# Mutating a nanobody against sporulation initiation phosphotransferase F

The target was sporulation initiation phosphotransferase F from Burkholderiaceae, possibly a single domain of it.

Target sequence: MTKRVLIADDDDDALSCLANLLTGLGHQVAQASSGVQALDVARQFAPEVVILDLGMSPMDGLSAARALRALPEGPAMLLVALTGWGQPQHHAMTQEAGFDIHLVKPVSIDQLGFILSMTQP

Starting nanobody, numbered sequentially along the chain: QVQLVESGGGLVQAGDSLRLACAASGISISDYIMGWFRQAPGKEREYIARIMGPNDAAYYADSVKGRYTISRDNAKNTAYLQMNSLKPEDTANYYCAAVRPFAGGFTPERLGYWGQGTQVTVSS

In silico complex, binder last:
């Protein structure tokens, strides 16, 4: 089941690695290196799933999630936070920003596959 | 141990309604994303619907939008799928799933759980 997946991370190596993983699972992958770019790509790509790193600059992942939710297709998107921050207060922040799922790095292929199975255009 | 047990499947005619239930034990479903999936013979498992968050936000696959409703009763620890206007192409084994919304890292905890399924057969 092919999904349109947008991934955003300002670490180019992490971005390439995740893109290769998701492409290997059979998905269409669009990449962004910032929150601003993620919004621009989302308008054209119409992702079903968006995976955002929270530590991006200059627009952080929380701000990007709020802006994505404001898009016409935003309420239907599955928004996934992918981050090194694993404290309960961080989960509260991502929930408040509109993320559906908060994944603490590292994550496995199985975890990503399961989450992607929960979406439909 | 965690269990998800689906019930409510059966043989019905096109146009009929069915209500599936997914009774959970070993977890509190209010802390999880609950989903319904189906698998027709010879096909891959297909996502149908999910319900999540403190406001019970619900999302649906296009193939069932307008005909199916997902809900849950946290006090009974049970998720439901109301299926209306059933069609022969809705014939499948229906599974519920529970997924942790906060997971990952080095924790040994499972991301999620699957039920055993309940068969729905819709005759023309």

The structures were modeled rather than measured, so every effect on binding should be read as a prediction.

## Candidate 1: F102W, F106N, L111I

All three mutations lay in the binder's CDR3. F102 had rested against target G86, H91, H102 and V104, F106 against target P106, and L111 against the helix residues Q111, F114 and I115.

Together they had a neutral influence on predicted binding, and the starting design remained the template. W102 traded target V104 for Q87 and P88, I111 kept the leucine's partners, and N106 only grazed the proline. The similar replacements may have been tolerated, or gains and losses may have canceled.

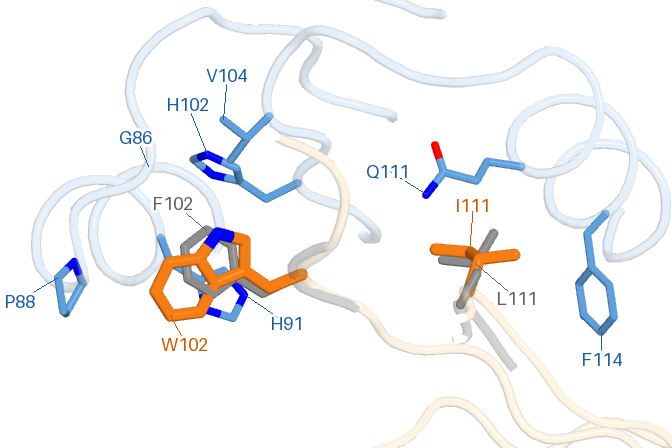
F102W and L111I near target H91, H102, Q111 and F114, with old side chains gray, new ones orange and target residues blue. In every panel, a dashed line is a polar contact in that particular model; only those that persist from model to model count as bonds in the text.

## Candidate 2: L111F

Here the CDR3 leucine lying against target Q111, F114 and I115 became a larger, aromatic residue.

Predicted binding deteriorated, and the mutation was set aside. F111 kept those partners and also reached target L103, so the contacts did not explain the decline.

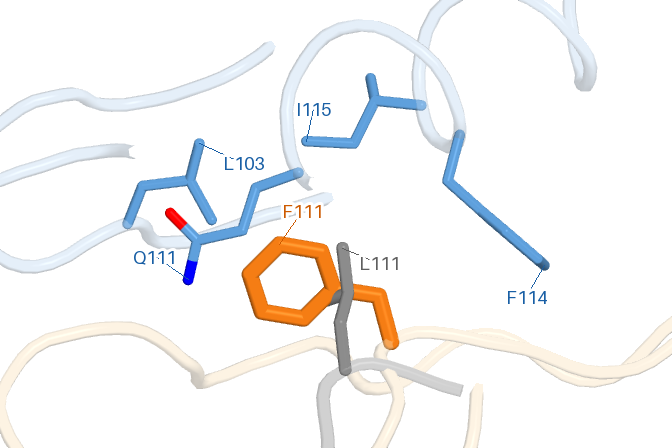
L111F with target L103, Q111, F114 and I115.

## Candidate 3: V99Y, F102L, G104R

In CDR3, V99 had sat against target F114 and M118, and F102 against the patch around H91. G104 had brushed target V104, P106 and Q111.

For modeled binding, the combination was highly detrimental and was dropped. No reliable complex emerged. Crowding at 99 or 104, or losing the ring at 102, could each have been responsible.

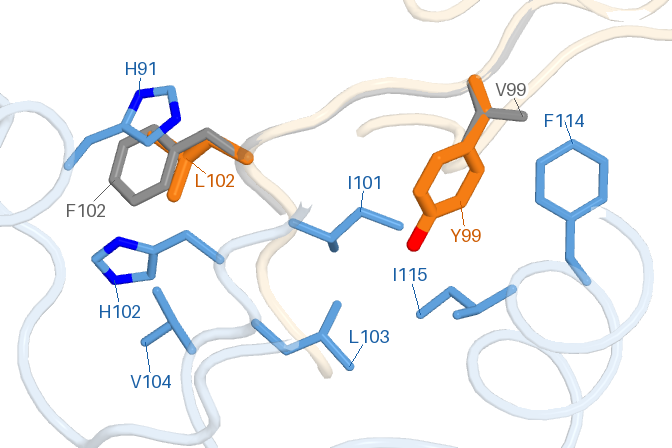
F102L and V99Y with target H91, H102, V104 and F114.

## Candidate 4: A103D, G104N, F106L

The backbone of CDR3 residue A103 had hydrogen-bonded to that of target H102 and V104, pairing with a strand. Binder G104 had made only glancing contact, and F106 had leaned on target P106.

Judged against the template, this variant's predicted hold was looser, and it went no further. D103 kept the bond to H102 and touched L103, but lost the bond to V104. L106 left the target, binder F102 lost V104, and binder G105 lost its backbone bonds to V104 and P106. The strand pairing seemed to have partly unzipped.

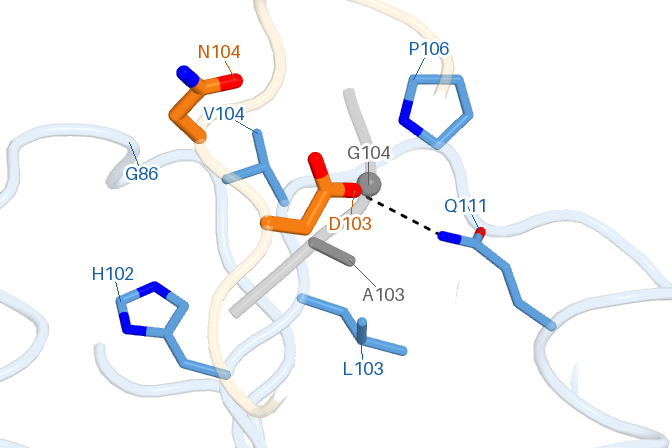
A103D and G104N with target H102, L103, V104 and P106.

## Candidate 5: R50M, Y59D, G112L

The old residues had only skimmed the target: CDR2's R50 near A76, M77, L78 and D100, its Y59 near P75, and CDR3's G112 near F114.

Carrying these mutations, the binder was severely impaired in predicted binding, and the template stood. The variant had no dependable placement. Replacing arginine and adding aspartate near target D100 may have been electrostatically unfavorable, or the loop may have needed its glycine.

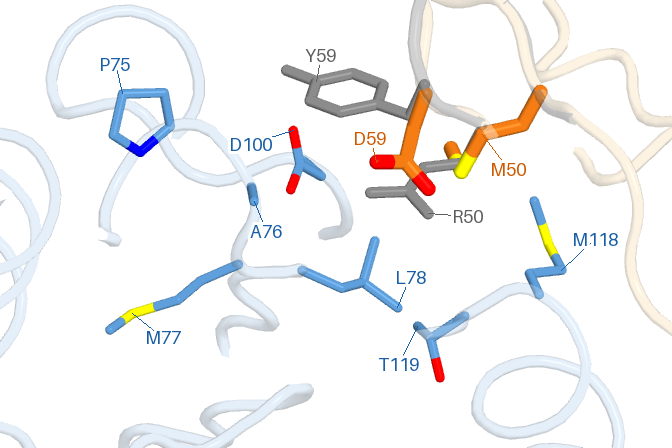
R50M and Y59D laid onto the template's pose, near target P75, A76, L78 and D100.

## Candidate 6: V99D, F102K, G112Y

In CDR3, V99 had contacted target F114 and M118, F102 had covered the H91 patch, and G112 had lain at the edge of F114.

These mutations strongly disfavored modeled binding and were discarded. With no trustworthy pose, I could only suspect the cost of burying charges where nonpolar side chains had been, or of adding bulk at 112.

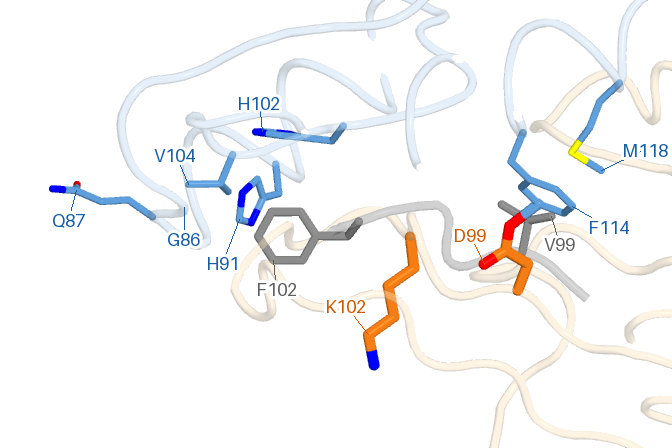
F102K and V99D with target H91, H102, F114 and M118.

## Candidate 7: L111Q

A polar amide replaced the CDR3 leucine that faced target Q111, F114 and I115.

Predicted binding held steady, so the leucine stayed. The new glutamine hydrogen-bonded to the target's Q111 and still lay against F114 and I115, while binder R50 gained a bond to the backbone of target P75. Polar contacts perhaps compensated for reduced hydrophobic burial.

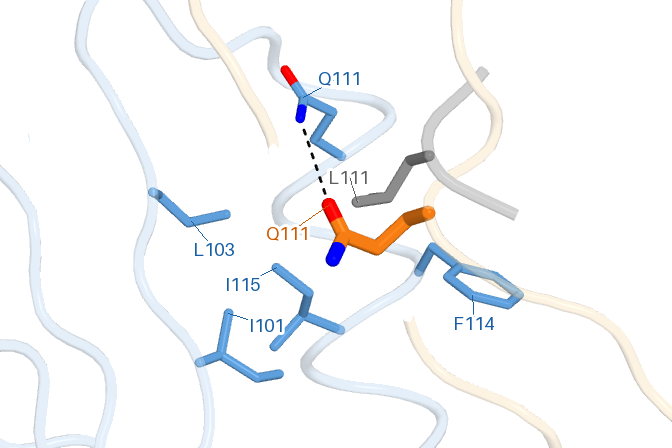
L111Q with target Q111, F114 and I115.

## Candidate 8: G105R

G105, in CDR3, had made backbone hydrogen bonds with target V104 and P106.

For predicted binding, arginine there was detrimental and was not kept. The complex could not be modeled with confidence. A long, charged side chain probably fitted poorly where the backbones ran so close, especially near target K105.

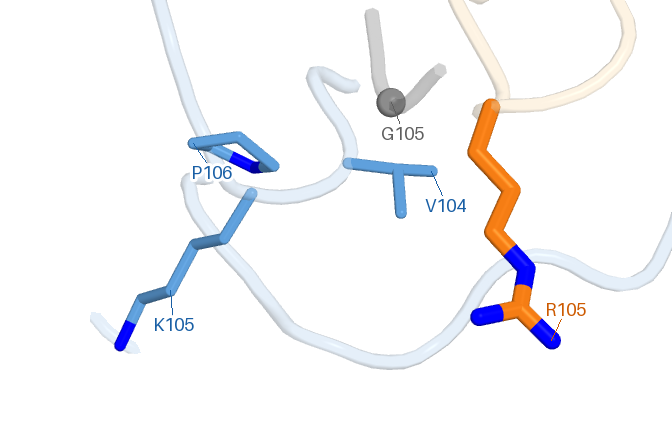
G105R with target V104, K105 and P106.

## Candidate 9: I33R, A98S, G112R

CDR1's I33 had lightly touched target D100 and I101. In CDR3, A98 had no consistent partner and G112 had grazed target F114.

The variant's predicted grip was far looser than the template's, and it was abandoned. No convincing pose was found. Either arginine might have been too large, although this was also the third replacement of G112 to accompany an uncertain complex.

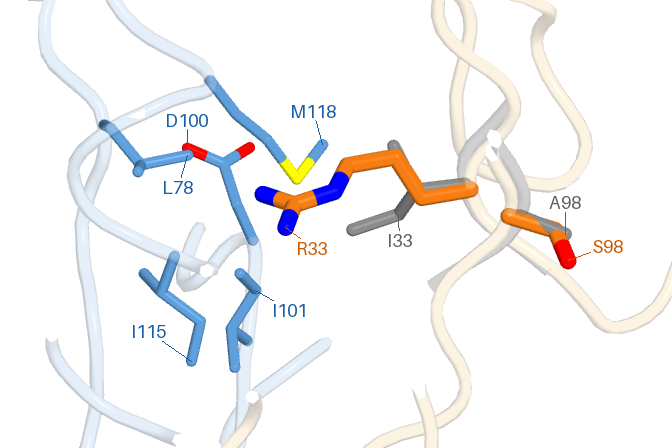
I33R and A98S laid onto the template's pose, near target D100, I101 and M118.

## Candidate 10: P101T, F102Y, P108S

Within CDR3, P101 had paired through its backbone with target H102, and F102 had rested on G86, H91, H102 and V104. P108 had no lasting target contact.

With these mutations the binder improved in predicted binding and became the template. T101 preserved the pairing, and S108 still had no regular partner. Y102 retained its packing on H91, H102 and V104 and hydrogen-bonded to the backbone of G86, as a hydroxyl on the ring would allow.

Binder R50 and Y59 gained bonds to the backbones of target A76 and P75, respectively, and the backbone of F106 bonded to target Q111. Binder G105 lost its bond to target P106, and L111 lost F114. Removing the prolines may have let the loop resettle, but no mutation could be credited alone.

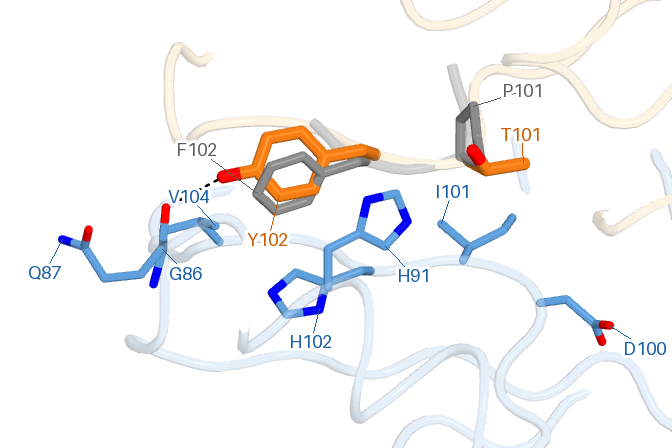
F102Y and P101T with target G86, H91, H102 and V104.

## Candidate 11: A98Y, Y102R, F106K

In the template's CDR3, A98 had skirted target F114, Y102 had joined G86 to the H91 patch, and F106 had bonded through its backbone to target Q111.

The set disfavored predicted binding and was left behind. Y98 remained peripheral and K106 kept the backbone bond, but R102 retained only H91. Losing the ring's packing and the G86 bond plausibly outweighed the new contacts of binder Y47 with target M118 and binder G105 with target P106.

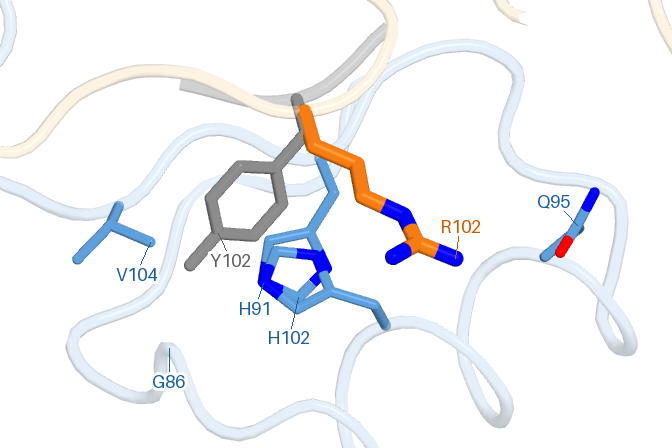
Y102R with target G86, H91, H102 and V104.

## Candidate 12: L111F

This mutation returned on the newer template, where the CDR3 leucine touched target Q111 and I115.

This time predicted binding improved, and F111 was carried forward. The ring bridged the target's strand, at I101 and L103, and its helix, at Q111, F114 and I115. Binder Y47 and R50 gained packing on target M118, and D62 bonded to Q120. Binder F106 lost its bond to target Q111, and T107 left P106 and V107.

Since the same mutation had hurt in candidate 2, its value depended on the background. The altered CDR3 may have let the ring sit deeper and reach I101.

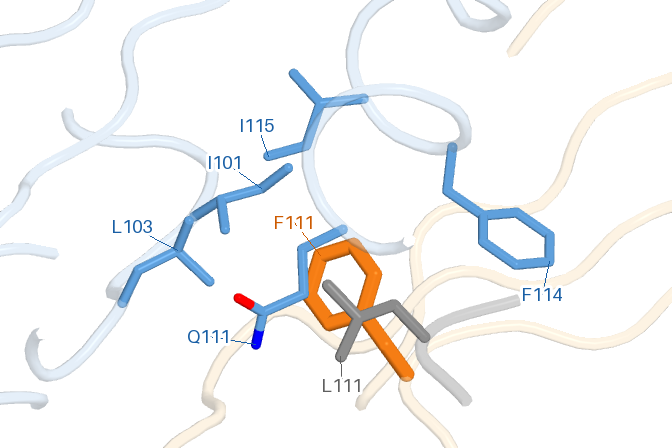
L111F with target I101, L103, Q111, F114 and I115.

## Candidate 13: Y59E, T101S, G104R

CDR2's Y59 had lain against target P75 and A76 and bonded to the P75 backbone. In CDR3, T101 had paired with target H102, and G104 had brushed V104.

For modeled binding, these mutations were very damaging, and none was retained. E59 kept only A76, and binder F111 lost target I101. S101 maintained the pairing, while R104 and Y102 gained packing on target V104 and G86, respectively. Losing the tyrosine's anchor was one likely cost.

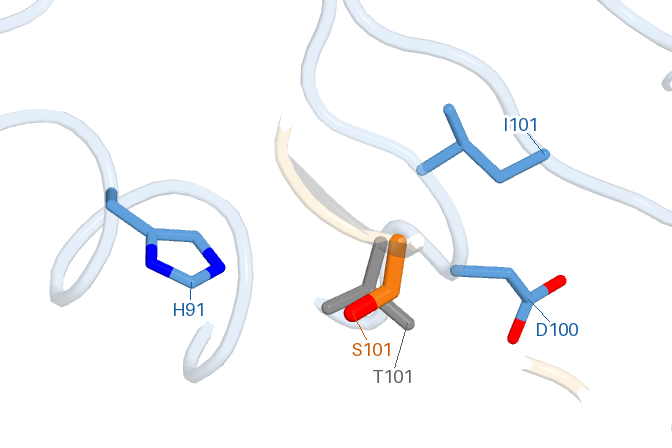
T101S with target H91, D100 and I101.

## Candidate 14: T101K, G104D, F111Y

In CDR3, T101 had paired with target H102, G104 had lain just beside V104, and F111 had spanned strand and helix.

Against the template, the predicted hold was much weaker, so the variant was dropped. K101 kept its backbone bond and D104 remained marginal, but Y111 lost target I101, L103 and I115, keeping Q111 and F114. Its hydroxyl may have been unwelcome deep in that nonpolar groove, though the new charges could also have mattered.

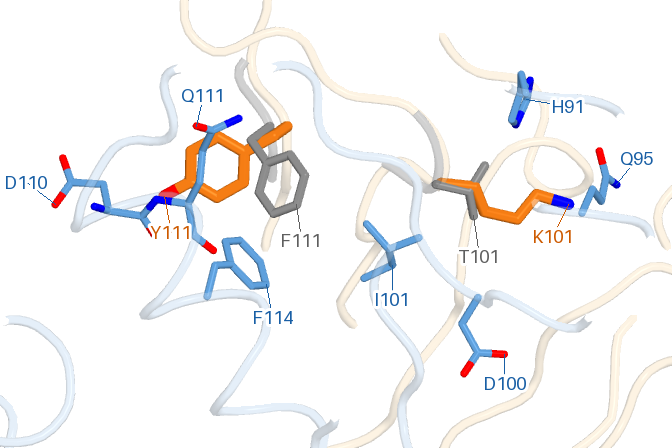
F111Y and T101K with target H91, I101, Q111 and F114.

## Candidate 15: I33V

This mutation removed one carbon from the CDR1 isoleucine, which now rested on target I101.

Carrying valine, the binder was greatly impaired in predicted binding, and isoleucine stayed. V33 touched target D100 instead. Binder R50 lost M118 and Y59 lost its bond to P75, although R50 gained a bond to the M77 backbone and Y102 packed against G86. Isoleucine's extra reach apparently helped seat the neighboring CDR2 as well.

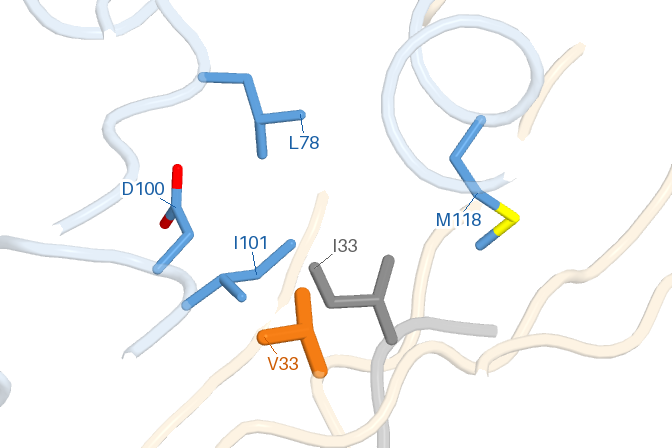
I33V with target L78, D100, I101 and M118.

## Candidate 16: A97V, Y102D, A103Q

In CDR3, A97 had grazed target M118, Y102 had bonded to G86 while lying on H91 and H102, and A103 had paired with H102 and V104.

The mutations heavily disfavored computed binding and were not adopted. D102 bonded to target H91 but lost G86 and H102. Q103 bonded to target Q111 but lost the V104 pairing. V97 reached target F114 and binder I33 reached M118, yet these additions seemingly could not replace the ring and the backbone bond.

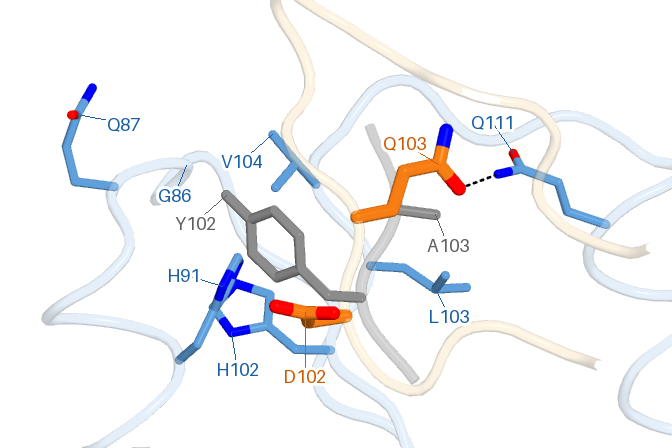
A103Q and Y102D with target G86, H91, H102, V104 and Q111.

## Candidate 17: I33E, R50L, Y113M

CDR1's I33 had contacted target I101. CDR2's R50 had bonded to T119 and the backbones of A76 and M118, and CDR3's Y113 had skimmed F114.

Predicted binding deteriorated sharply, leaving the template unchanged. No credible pose remained. Leucine could not supply arginine's side-chain hydrogen bonds, and glutamate probably suited neither the nonpolar I101 nor the acidic D100 of the target.

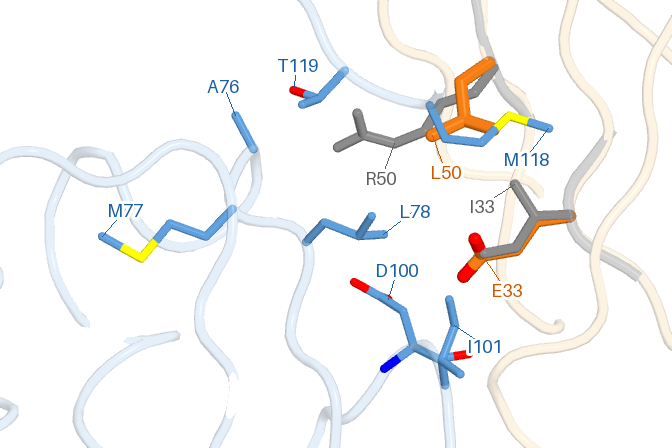
R50L and I33E laid onto the template's pose, near target A76, D100, I101 and M118.

## Candidate 18: M52T, R100A, G105A

CDR2's M52 had packed against target L78 and D100. In CDR3, R100 had only brushed target I101, and G105 had brushed V104.

For predicted binding, the combination was beneficial, and it became the template. A105 settled against target V104, so a methyl fitted where arginine had earlier fared badly. T52 and A100 made only light contact, while binder R50 gained packing on target L78. Shortening residue 52 may have given R50 room, but the three effects were not separated.

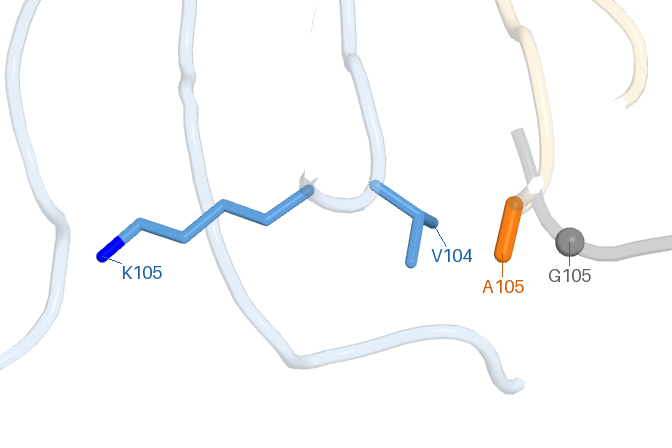
G105A with target V104 and K105.

## What the target wanted from a binder

Candidate 18 was the best design, with a confidently modeled interface and far better predicted binding than the start. It carried M52T, R100A, P101T, F102Y, G105A, P108S and L111F.

Final sequence: QVQLVESGGGLVQAGDSLRLACAASGISISDYIMGWFRQAPGKEREYIARITGPNDAAYYADSVKGRYTISRDNAKNTAYLQMNSLKPEDTANYYCAAVATYAGAFTSERFGYWGQGTQVTVSS

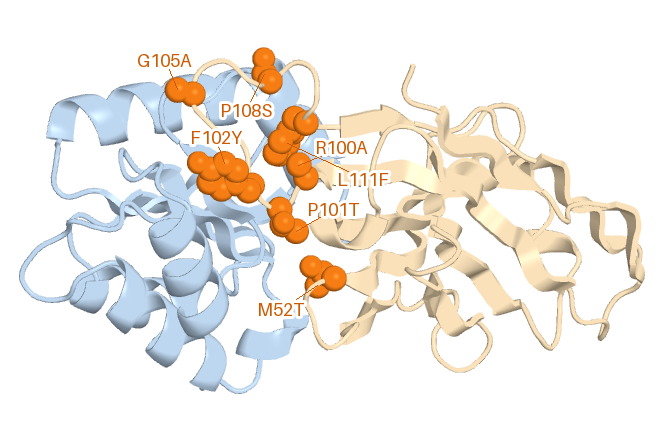
The whole final complex, with the target pale blue, the binder pale orange and side chains differing from the start as orange spheres.

The predictions favored a CDR3 that paired with the target's strand at H102 and V104 through binder T101 and A103, with small residues at 103 to 105. They favored an aromatic ring at binder 102 against target H91, with tyrosine also bonding to G86. Phenylalanine at binder 111 filled the groove between strand and helix, but helped only after the mutations at 101, 102 and 108.

Around that core, the models favored nonpolar cover for target F114 and M118 from binder V99 and framework residues F37, Y47 and W114. They also favored isoleucine at binder 33 against target I101, and R50 and Y59 bonding to the target backbone at A76 and P75.

The clearest things to avoid, each predicted from a single mutation, were valine at binder 33 and arginine at 105. Nonaromatic residues at 102, tyrosine at 111 and replacements of R50, Y59, V99, A103, G104 or G112 also accompanied weaker predicted binding, but always alongside other mutations, so those cautions were less certain.